Side-chain swaps in a minibinder against a DUF6848 domain-containing protein

The surface covered by the binder combined a helical face with a long loop at the end of the target sequence, which may be just one domain of this DUF6848 domain-containing protein. All structures and binding outcomes here were computed, and none was measured in an assay.

Target: MSEVKTQAAKETNKEGLAESYKAKYGKVYRVVVTLEPDDSTSIQNEYFFKKPPVASYDRYIKTTAQSASKALKTFVLDNVVEEQYSKLSDDLEEYPALAISLGEKLLAMLGLSKDVNLRQL

Starting binder, 88 residues: NDDDDEEEAIALIFFALRLLFLYRENGGKVVFEDEDDDGKKKEKVATKESIEKFYKKTLKKAEKVGLKDIIANFKESFRMLFAMAFNQ

The predicted pose of the binder on its target:
């Protein structure tokens, strides 16, 4: 019996959350970013991403010439688990720099980023 | 295996496009990591020539993998970014 369980299972603990997403989506990528709403406060936001399909890579490749930040924003929204889409959308509006920081971490975790240095050696 | 080759090709495509974006954004003051003929990782100064050589290498790898739609969009987006970076 290999049914995909589509229930909005009540996430009972963090240990089961990643396993629940793996059961639903297959491979998932967990990315944590630190946000500082003020100089004395630090919060951590956790997002889970599906393995991007070819269409998602294609859209990034097609759109990045227009705006790299918009392409990264779209890429993270394309691939975040459905349960977190609204949260991520709201967070991107509140923290515009999040698209770049989250997107670059996701690309690195997918093995899609190489180091680029800004100074001549 | 074939999945690893596909992932490597996609990674090189993303890097080639990002390299052009960063080249423009930083006034051409960019160095990037590439491999020499001995397989050693070396930093190269980003120039019109070195970026074109990296693109051609990446395109060959992508064509061997057979990612037709991605290749077409890669060519188009690279051409647009390259023209913007070098007024071509």
């Amino acid at each position: 019996m290999s049914e995909v369980k589509t229930q909005a299972a009540k996430e009972t603990n963090k240990e089961g959350l990643a396993e629940s997403y793996k059961a639903k989506y297959g491979k998932v990528y967990r990315v944590v970013v630190t946000l500082e709403p003020d100089d004395s406060t630090s919060i951590q936001n956790e997002y889970f991403f599906k393995k991007p399909p070819v269409a998602s890579y294609d859209r990034y490749i097609k759109t990045t010439a227009q705006s790299a930040s918009k392409a990264l924003k779209t890429f993270v929204l394309d691939n975040v688990v459905e349960e977190q889409y609204s949260k991520l959308s709201d967070d991107l509006e509140e923290y515009p720099a999040l698209a770049i920081s989250l997107g670059e971490k996701l690309l690195a975790m997918l093995g899609l980023s190489k180091d680029v240095n800004l100074r001549q050696l | 295996n074939d999945d690893d080759d596909e992932e490597e090709a996609i990674a090189l495509i993303f890097f080639a496009l990002r390299l052009l974006f960063l080249y423009r954004e930083n006034g051409g003051k960019v160095v990037f990591e590439d491999e020499d003929d001995d397989g050693k990782k070396k930093e190269k100064v980003a120039t019109k020539e070195s970026i074109e050589k990296f693109y051609k290498k990446t395109l060959k790898k992508a064509e061997k993998v057979g990612l037709k739609d991605i290749i077409a969009n890669f060519k188009e987006s690279f051409r647009m970014l390259f023209a913007m970076a070098f007024n071509q």

At the start, the binder's first helix lay across target Y57, Y60, I61 and L107 and reached the loop at L112 and V116. Its third helix met target V54, D58, I61, K62 and A65, and a binder strand paired with target N117. Each step was made on the baseline, the best design so far, and its swaps were carried forward only if they improved on it.

The first step, E43Q with I70N, gave a binder predicted to be far looser than the baseline. In the binder's second strand, E43 had hydrogen-bonded to target N117, while I70 in the third helix had packed against target V54, D58 and I61. The variant could not be placed on the target with confidence, so its contacts were unknown. A polar amide plausibly suited the I70 site poorly, but either swap could have contributed.

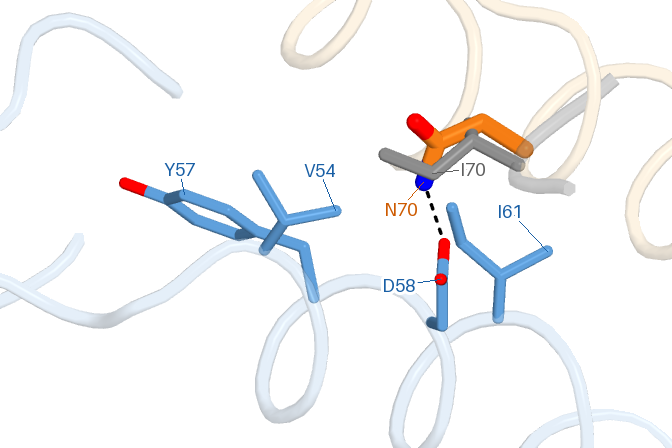
I70N beside target V54, Y57, D58 and I61, with the old side chain gray, the new one orange and target residues blue. These views use one predicted model apiece and draw its polar contacts as dashes; a bond that most other predictions lack is treated as absent in the text.

Modelling F15D with K29F suggested essentially unchanged binding. Binder F15, in the first helix, had rested on target K114 and V116, whereas aspartate only grazed K114. The new phenylalanine at binder loop position 29 settled against target L121, where lysine had made only glancing contacts nearby. One nonpolar contact may have offset the loss of another, or neither mattered much.

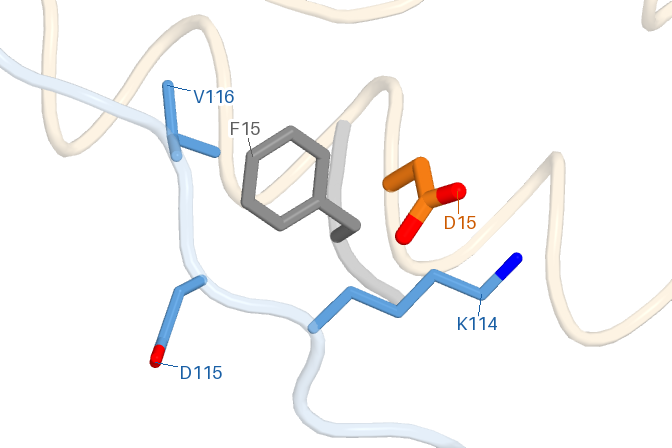
F15D with target K114, D115 and V116.

For E7Y with I71V, predicted affinity improved, and the pair entered the baseline. Binder E7 had formed a salt bridge with target K51; tyrosine instead packed against both K51 and Y57. A ring can cover a lysine's aliphatic stem and a neighbouring aromatic, which may have been worth more than the ion pair. Position 71 made no lasting target contact with either side chain, though an indirect effect remained possible.

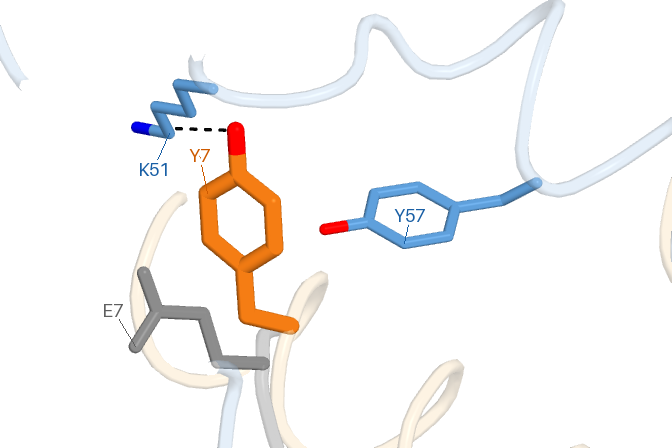
E7Y with target K51 and Y57.

S77V left the binder much looser than the baseline in the prediction. From the third helix, S77 had hydrogen-bonded to the backbone of target I61 and K62. Valine lay against I61 but had no hydroxyl to offer. Binder I70 also lost I61 and M80 lost A65, although V31 gained L121. The small polar serine probably helped seat this helix.

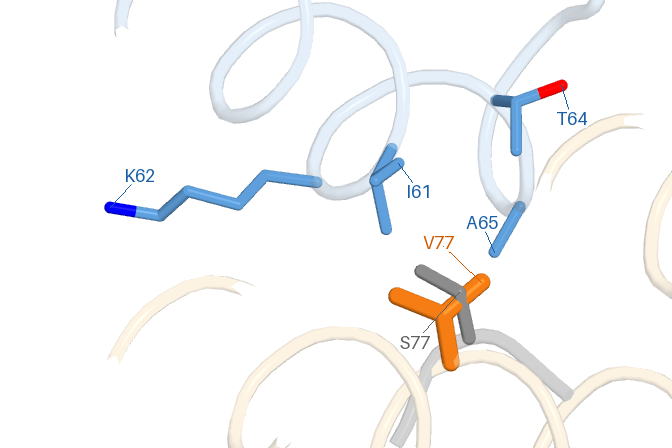
S77V with target I61, K62, T64 and A65.

Modelling A11R with D69T pointed to better binding, and both swaps were kept. Binder A11 had only brushed target G111 and L112. Arginine packed against both and formed a salt bridge with D115, its long stem and charged tip suiting a loop with both nonpolar and acidic residues. Position 69 skimmed target D58 before and after, but removing a negative charge there might also have helped.

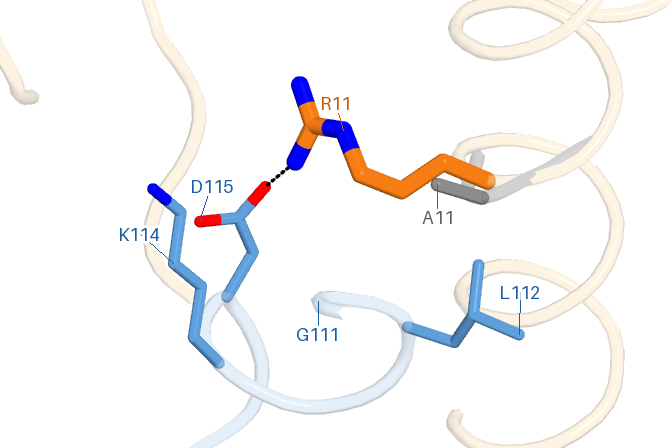
A11R with target G111, L112, K114 and D115.

With F21R and K53E, computed affinity rose, making this the new baseline. Binder F21 had packed on target A68. Arginine preserved that contact and added hydrogen bonds to the side chain and backbone of T64, which a phenyl ring could not supply. Elsewhere, binder R11 lost G111. Position 53, in the second helix, stayed clear of the target, so R21 was the likelier cause, though it was not tested alone.

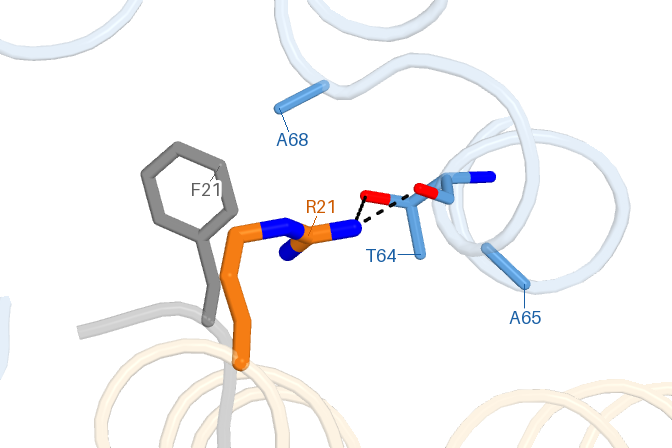
F21R with target T64, A65 and A68.

Y7V with E43Q was predicted to bind more loosely than the baseline. By then binder Y7 was modelled against target L112, hydrogen-bonding to the backbone of L110 and G111, and E43 formed a salt bridge with target R119. The short valine held no contact, the neutral glutamine only grazed N117, and binder R21 lost a hydrogen bond to T64. Both swaps removed polar links to the loop and may have shared the cost.

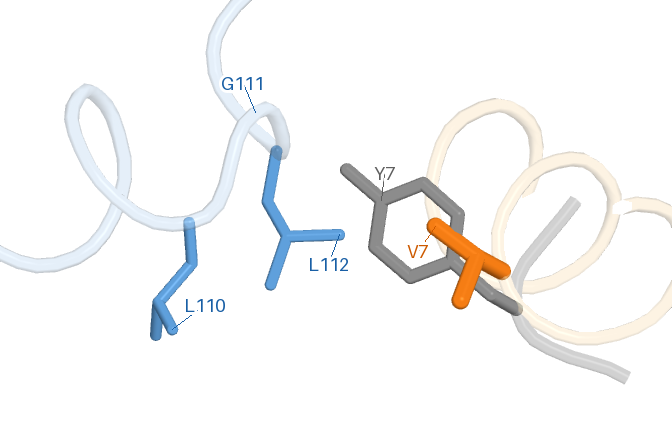
Y7V with target L110, G111 and L112.

The model of E6T suggested no real change in binding. Glutamate and threonine alike made only marginal contact with target V54, as expected of a position at the rim. Binder V31 lost R119 and I70 lost V54 without evident penalty.

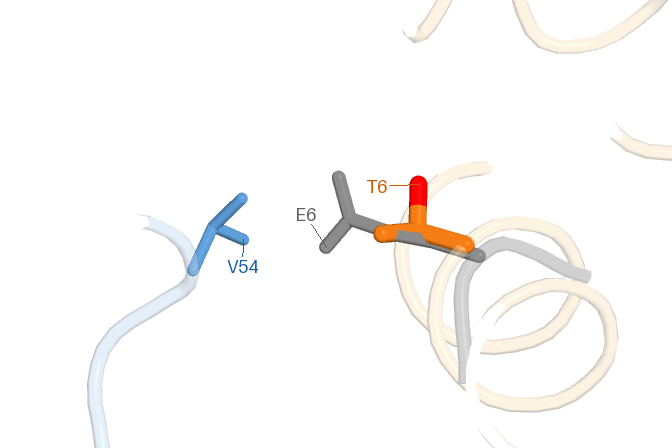
E6T with target V54.

L17Q with N26I brought a large decline in predicted affinity. Binder L17 had packed against target I61; glutamine stayed there and added a hydrogen bond to its backbone. Isoleucine at 26 leaned on target Q120, which asparagine had scarcely reached. Against these gains, binder R18 lost its salt bridge with E104, R21 lost A68, and S77 lost its bond to the K62 backbone. An amide beside the nonpolar I61 may have unsettled the interface, although N26I could not be excluded.

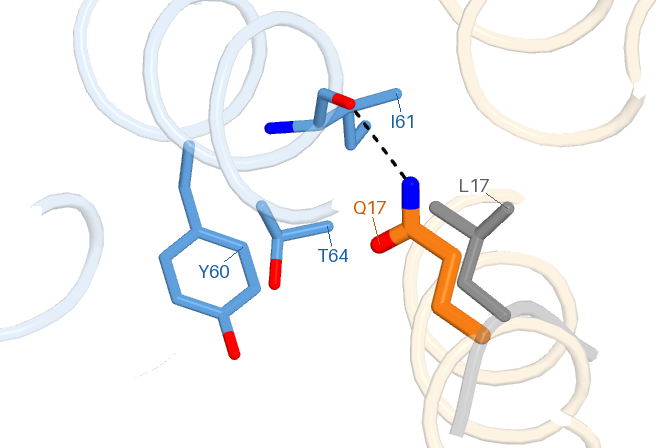
L17Q with target Y60, I61 and T64.

R21L with N73L was expected to bind far more loosely than the baseline. Binder R21 had hydrogen-bonded to target T64 and touched A68, while N73 in the third helix had hydrogen-bonded to D58 and packed on K62. No reliable arrangement of the complex emerged. Leucine side chains cannot form such bonds, so the swaps presumably removed a polar anchor from each helix.

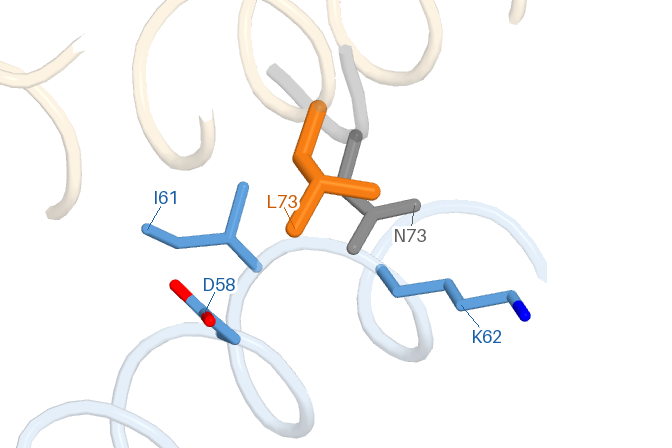
N73L with target D58, I61 and K62.

Calculations on N26G with V30D indicated much the same binding. Glycine gave up a faint contact with target Q120. At binder loop position 30, valine had brushed target L118, R119 and L121, and aspartate brushed the first two without forming a salt bridge. Binder R21 lost A68. Both swapped positions seemed peripheral.

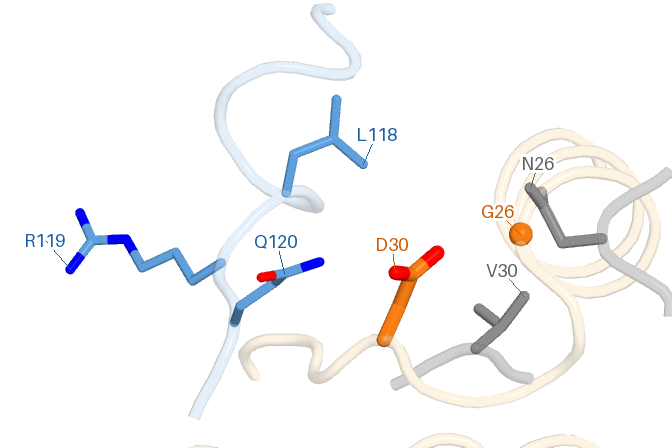
V30D and N26G with target L118, R119 and Q120.

For N73Q alone, computed affinity fell steeply. Glutamine packed against target I61 and K62 but lacked the hydrogen bond that asparagine had made to D58, and binder S77 lost its bond to the K62 backbone. The amide was the same, only one methylene farther out, so this site apparently depended on exact reach as well as polarity.

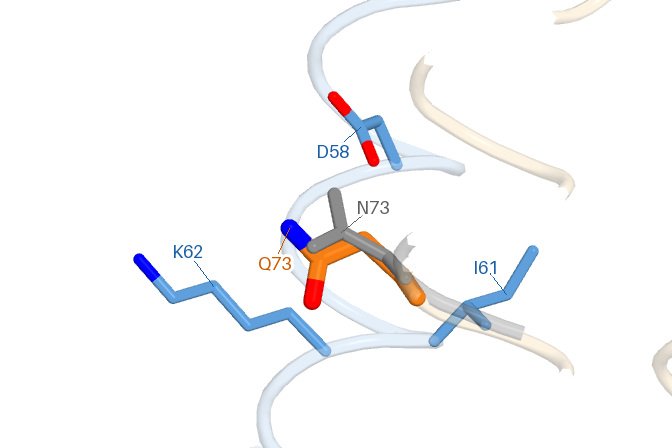
N73Q with target D58, I61 and K62.

F14Q with N73G made a binder predicted to be much looser than the baseline. Binder F14 had sat among target Y57, Y60, I61, L107 and L112, and glutamine lost I61 and L112. Glycine at 73 gave up the D58 bond and hardly reached I61 and K62. Binder Y7 shifted from L110 and L112 toward K51 and Y57, and R21 traded a T64 bond for a salt bridge with E104. With nonpolar packing and a polar anchor disturbed together, the cost could not be divided.

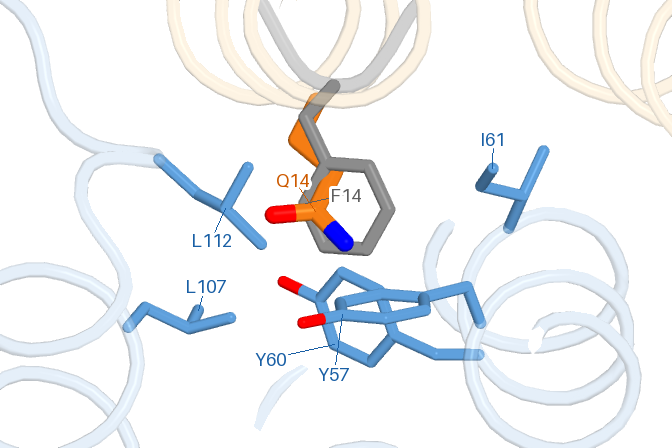
F14Q with target Y57, Y60, I61, L107 and L112.

Modelling F14Y with T69N suggested far poorer binding. Tyrosine retained target Y60 and L107 but lost Y57, I61 and L112, and binder Y7 also left L112. New contacts from binder R11 to G111 and R21 to E104 evidently did not compensate. Position 69 remained at the fringe of target D58, so the likelier explanation was that the added hydroxyl kept the ring from seating fully.

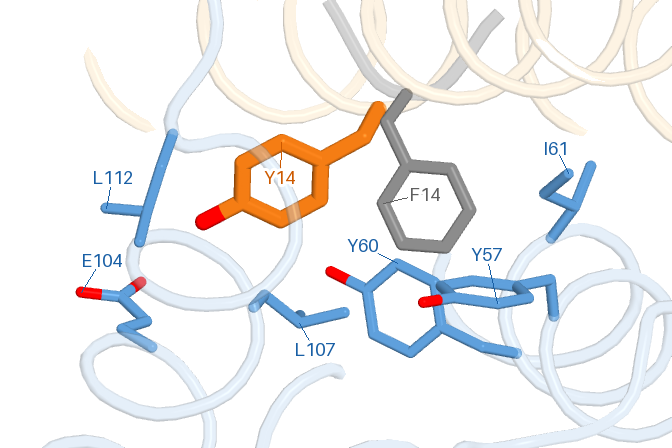
F14Y with target Y57, Y60, I61, E104, L107 and L112.

F14E with E33N lowered predicted affinity. Glutamate, too, held only target Y60 and L107, and brought a charge to a largely nonpolar patch. In the binder's first strand, N33 maintained the backbone hydrogen bond to target N117 but no longer packed on it. Binder Y7 moved from the loop toward K51, P52 and V54, and R18 lost its E104 salt bridge. The contacts did not explain why this decline was milder than in the tyrosine step.

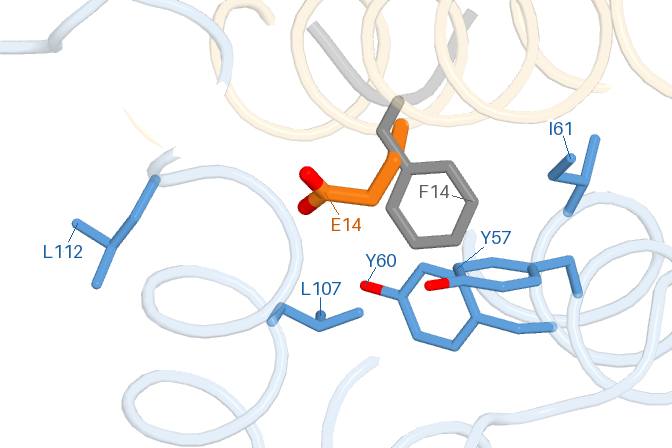
F14E with target Y57, Y60, I61, L107 and L112.

F14L with F15L was predicted to be on par with the baseline. Leucine at 14 kept target Y57, Y60 and I61 but fell short of L107 and L112. At 15, phenylalanine had by then been lying on target K114, N117 and L118, whereas leucine rested on V116. Binder Y7 again turned toward K51 and Y57, and I10 gained V54. A smaller nonpolar residue at 14 seemed tolerable, at least in this pairing.

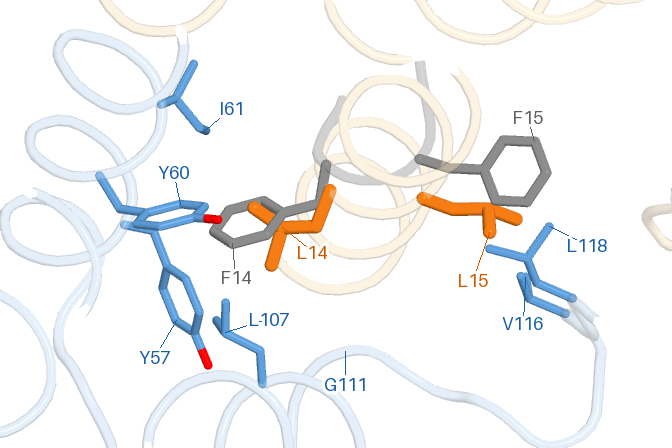
F14L and F15L with target Y57, Y60, I61, L107, G111, V116 and L118.

Modelling F15L alone suggested better binding, and it joined the baseline. Leucine packed against target D115 and V116 in place of K114, N117 and L118, so the branched side chain perhaps fitted this part of the loop more closely than a flat ring. The result also implied that F14L had cancelled this benefit in the previous step.

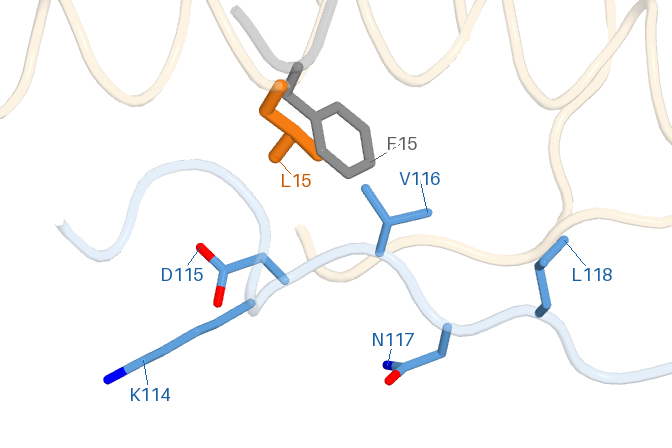
F15L with target K114, D115, V116, N117 and L118.

I10A with R11K caused a large drop in predicted affinity. Binder I10 had packed against target Y57, and R11 had lain on L112 while forming the D115 salt bridge. The variant's position on the target was too uncertain to yield contacts. Alanine removed nonpolar bulk, and lysine kept the charge but lacked arginine's broad hydrogen-bonding tip; either could have been responsible.

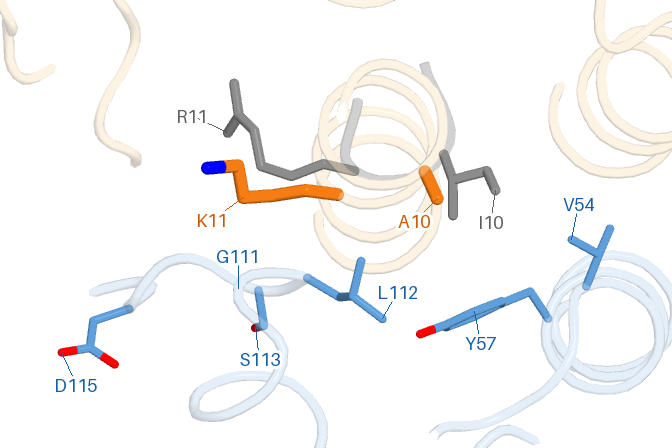
R11K and I10A with target V54, Y57, G111, L112, S113 and D115.

The best design overall was the baseline reached with F15L, which also carried E7Y, A11R, F21R, K53E, D69T and I71V. It was predicted to bind far better than the starting design, with a confidently modelled interface.

Final binder: NDDDDEYEAIRLIFLALRLLRLYRENGGKVVFEDEDDDGKKKEKVATKESIEEFYKKTLKKAEKVGLKTIVANFKESFRMLFAMAFNQ

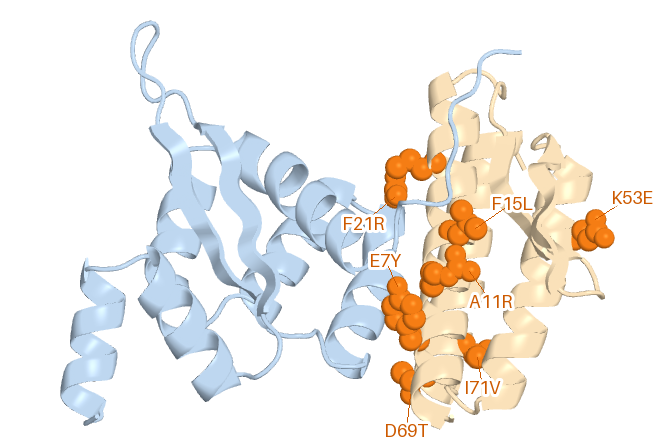
The whole final complex, with the target pale blue, the binder pale orange and side chains that differ from the start as orange spheres.

For this target, the predictions favored a nonpolar centre ringed by precisely placed polar groups. Binder F14 covered target Y57, Y60, I61, L107 and L112, supported by I10, I13, L17 and I70 along the helical face. Toward the loop, the favored designs had tyrosine at 7 for target L110 and L112, arginine at 11 for D115, leucine at 15 for V116, strand pairing from V31 to N117, and glutamate at 43 for R119. Binder R18 paired with target E104 and R21 hydrogen-bonded to T64. Of these side chains, only L15 was shown to help in a single swap.

The clearest predicted requirements were short polar residues in the third helix: asparagine at 73 for target D58, and serine at 77 for the I61 and K62 backbone. The predictions argued against lengthening the first or making the second nonpolar and, less directly, against polar groups at 14, 17 or 70 and against trimming 7, 10 or 11. Binder positions 6, 29 and 30 appeared more forgiving.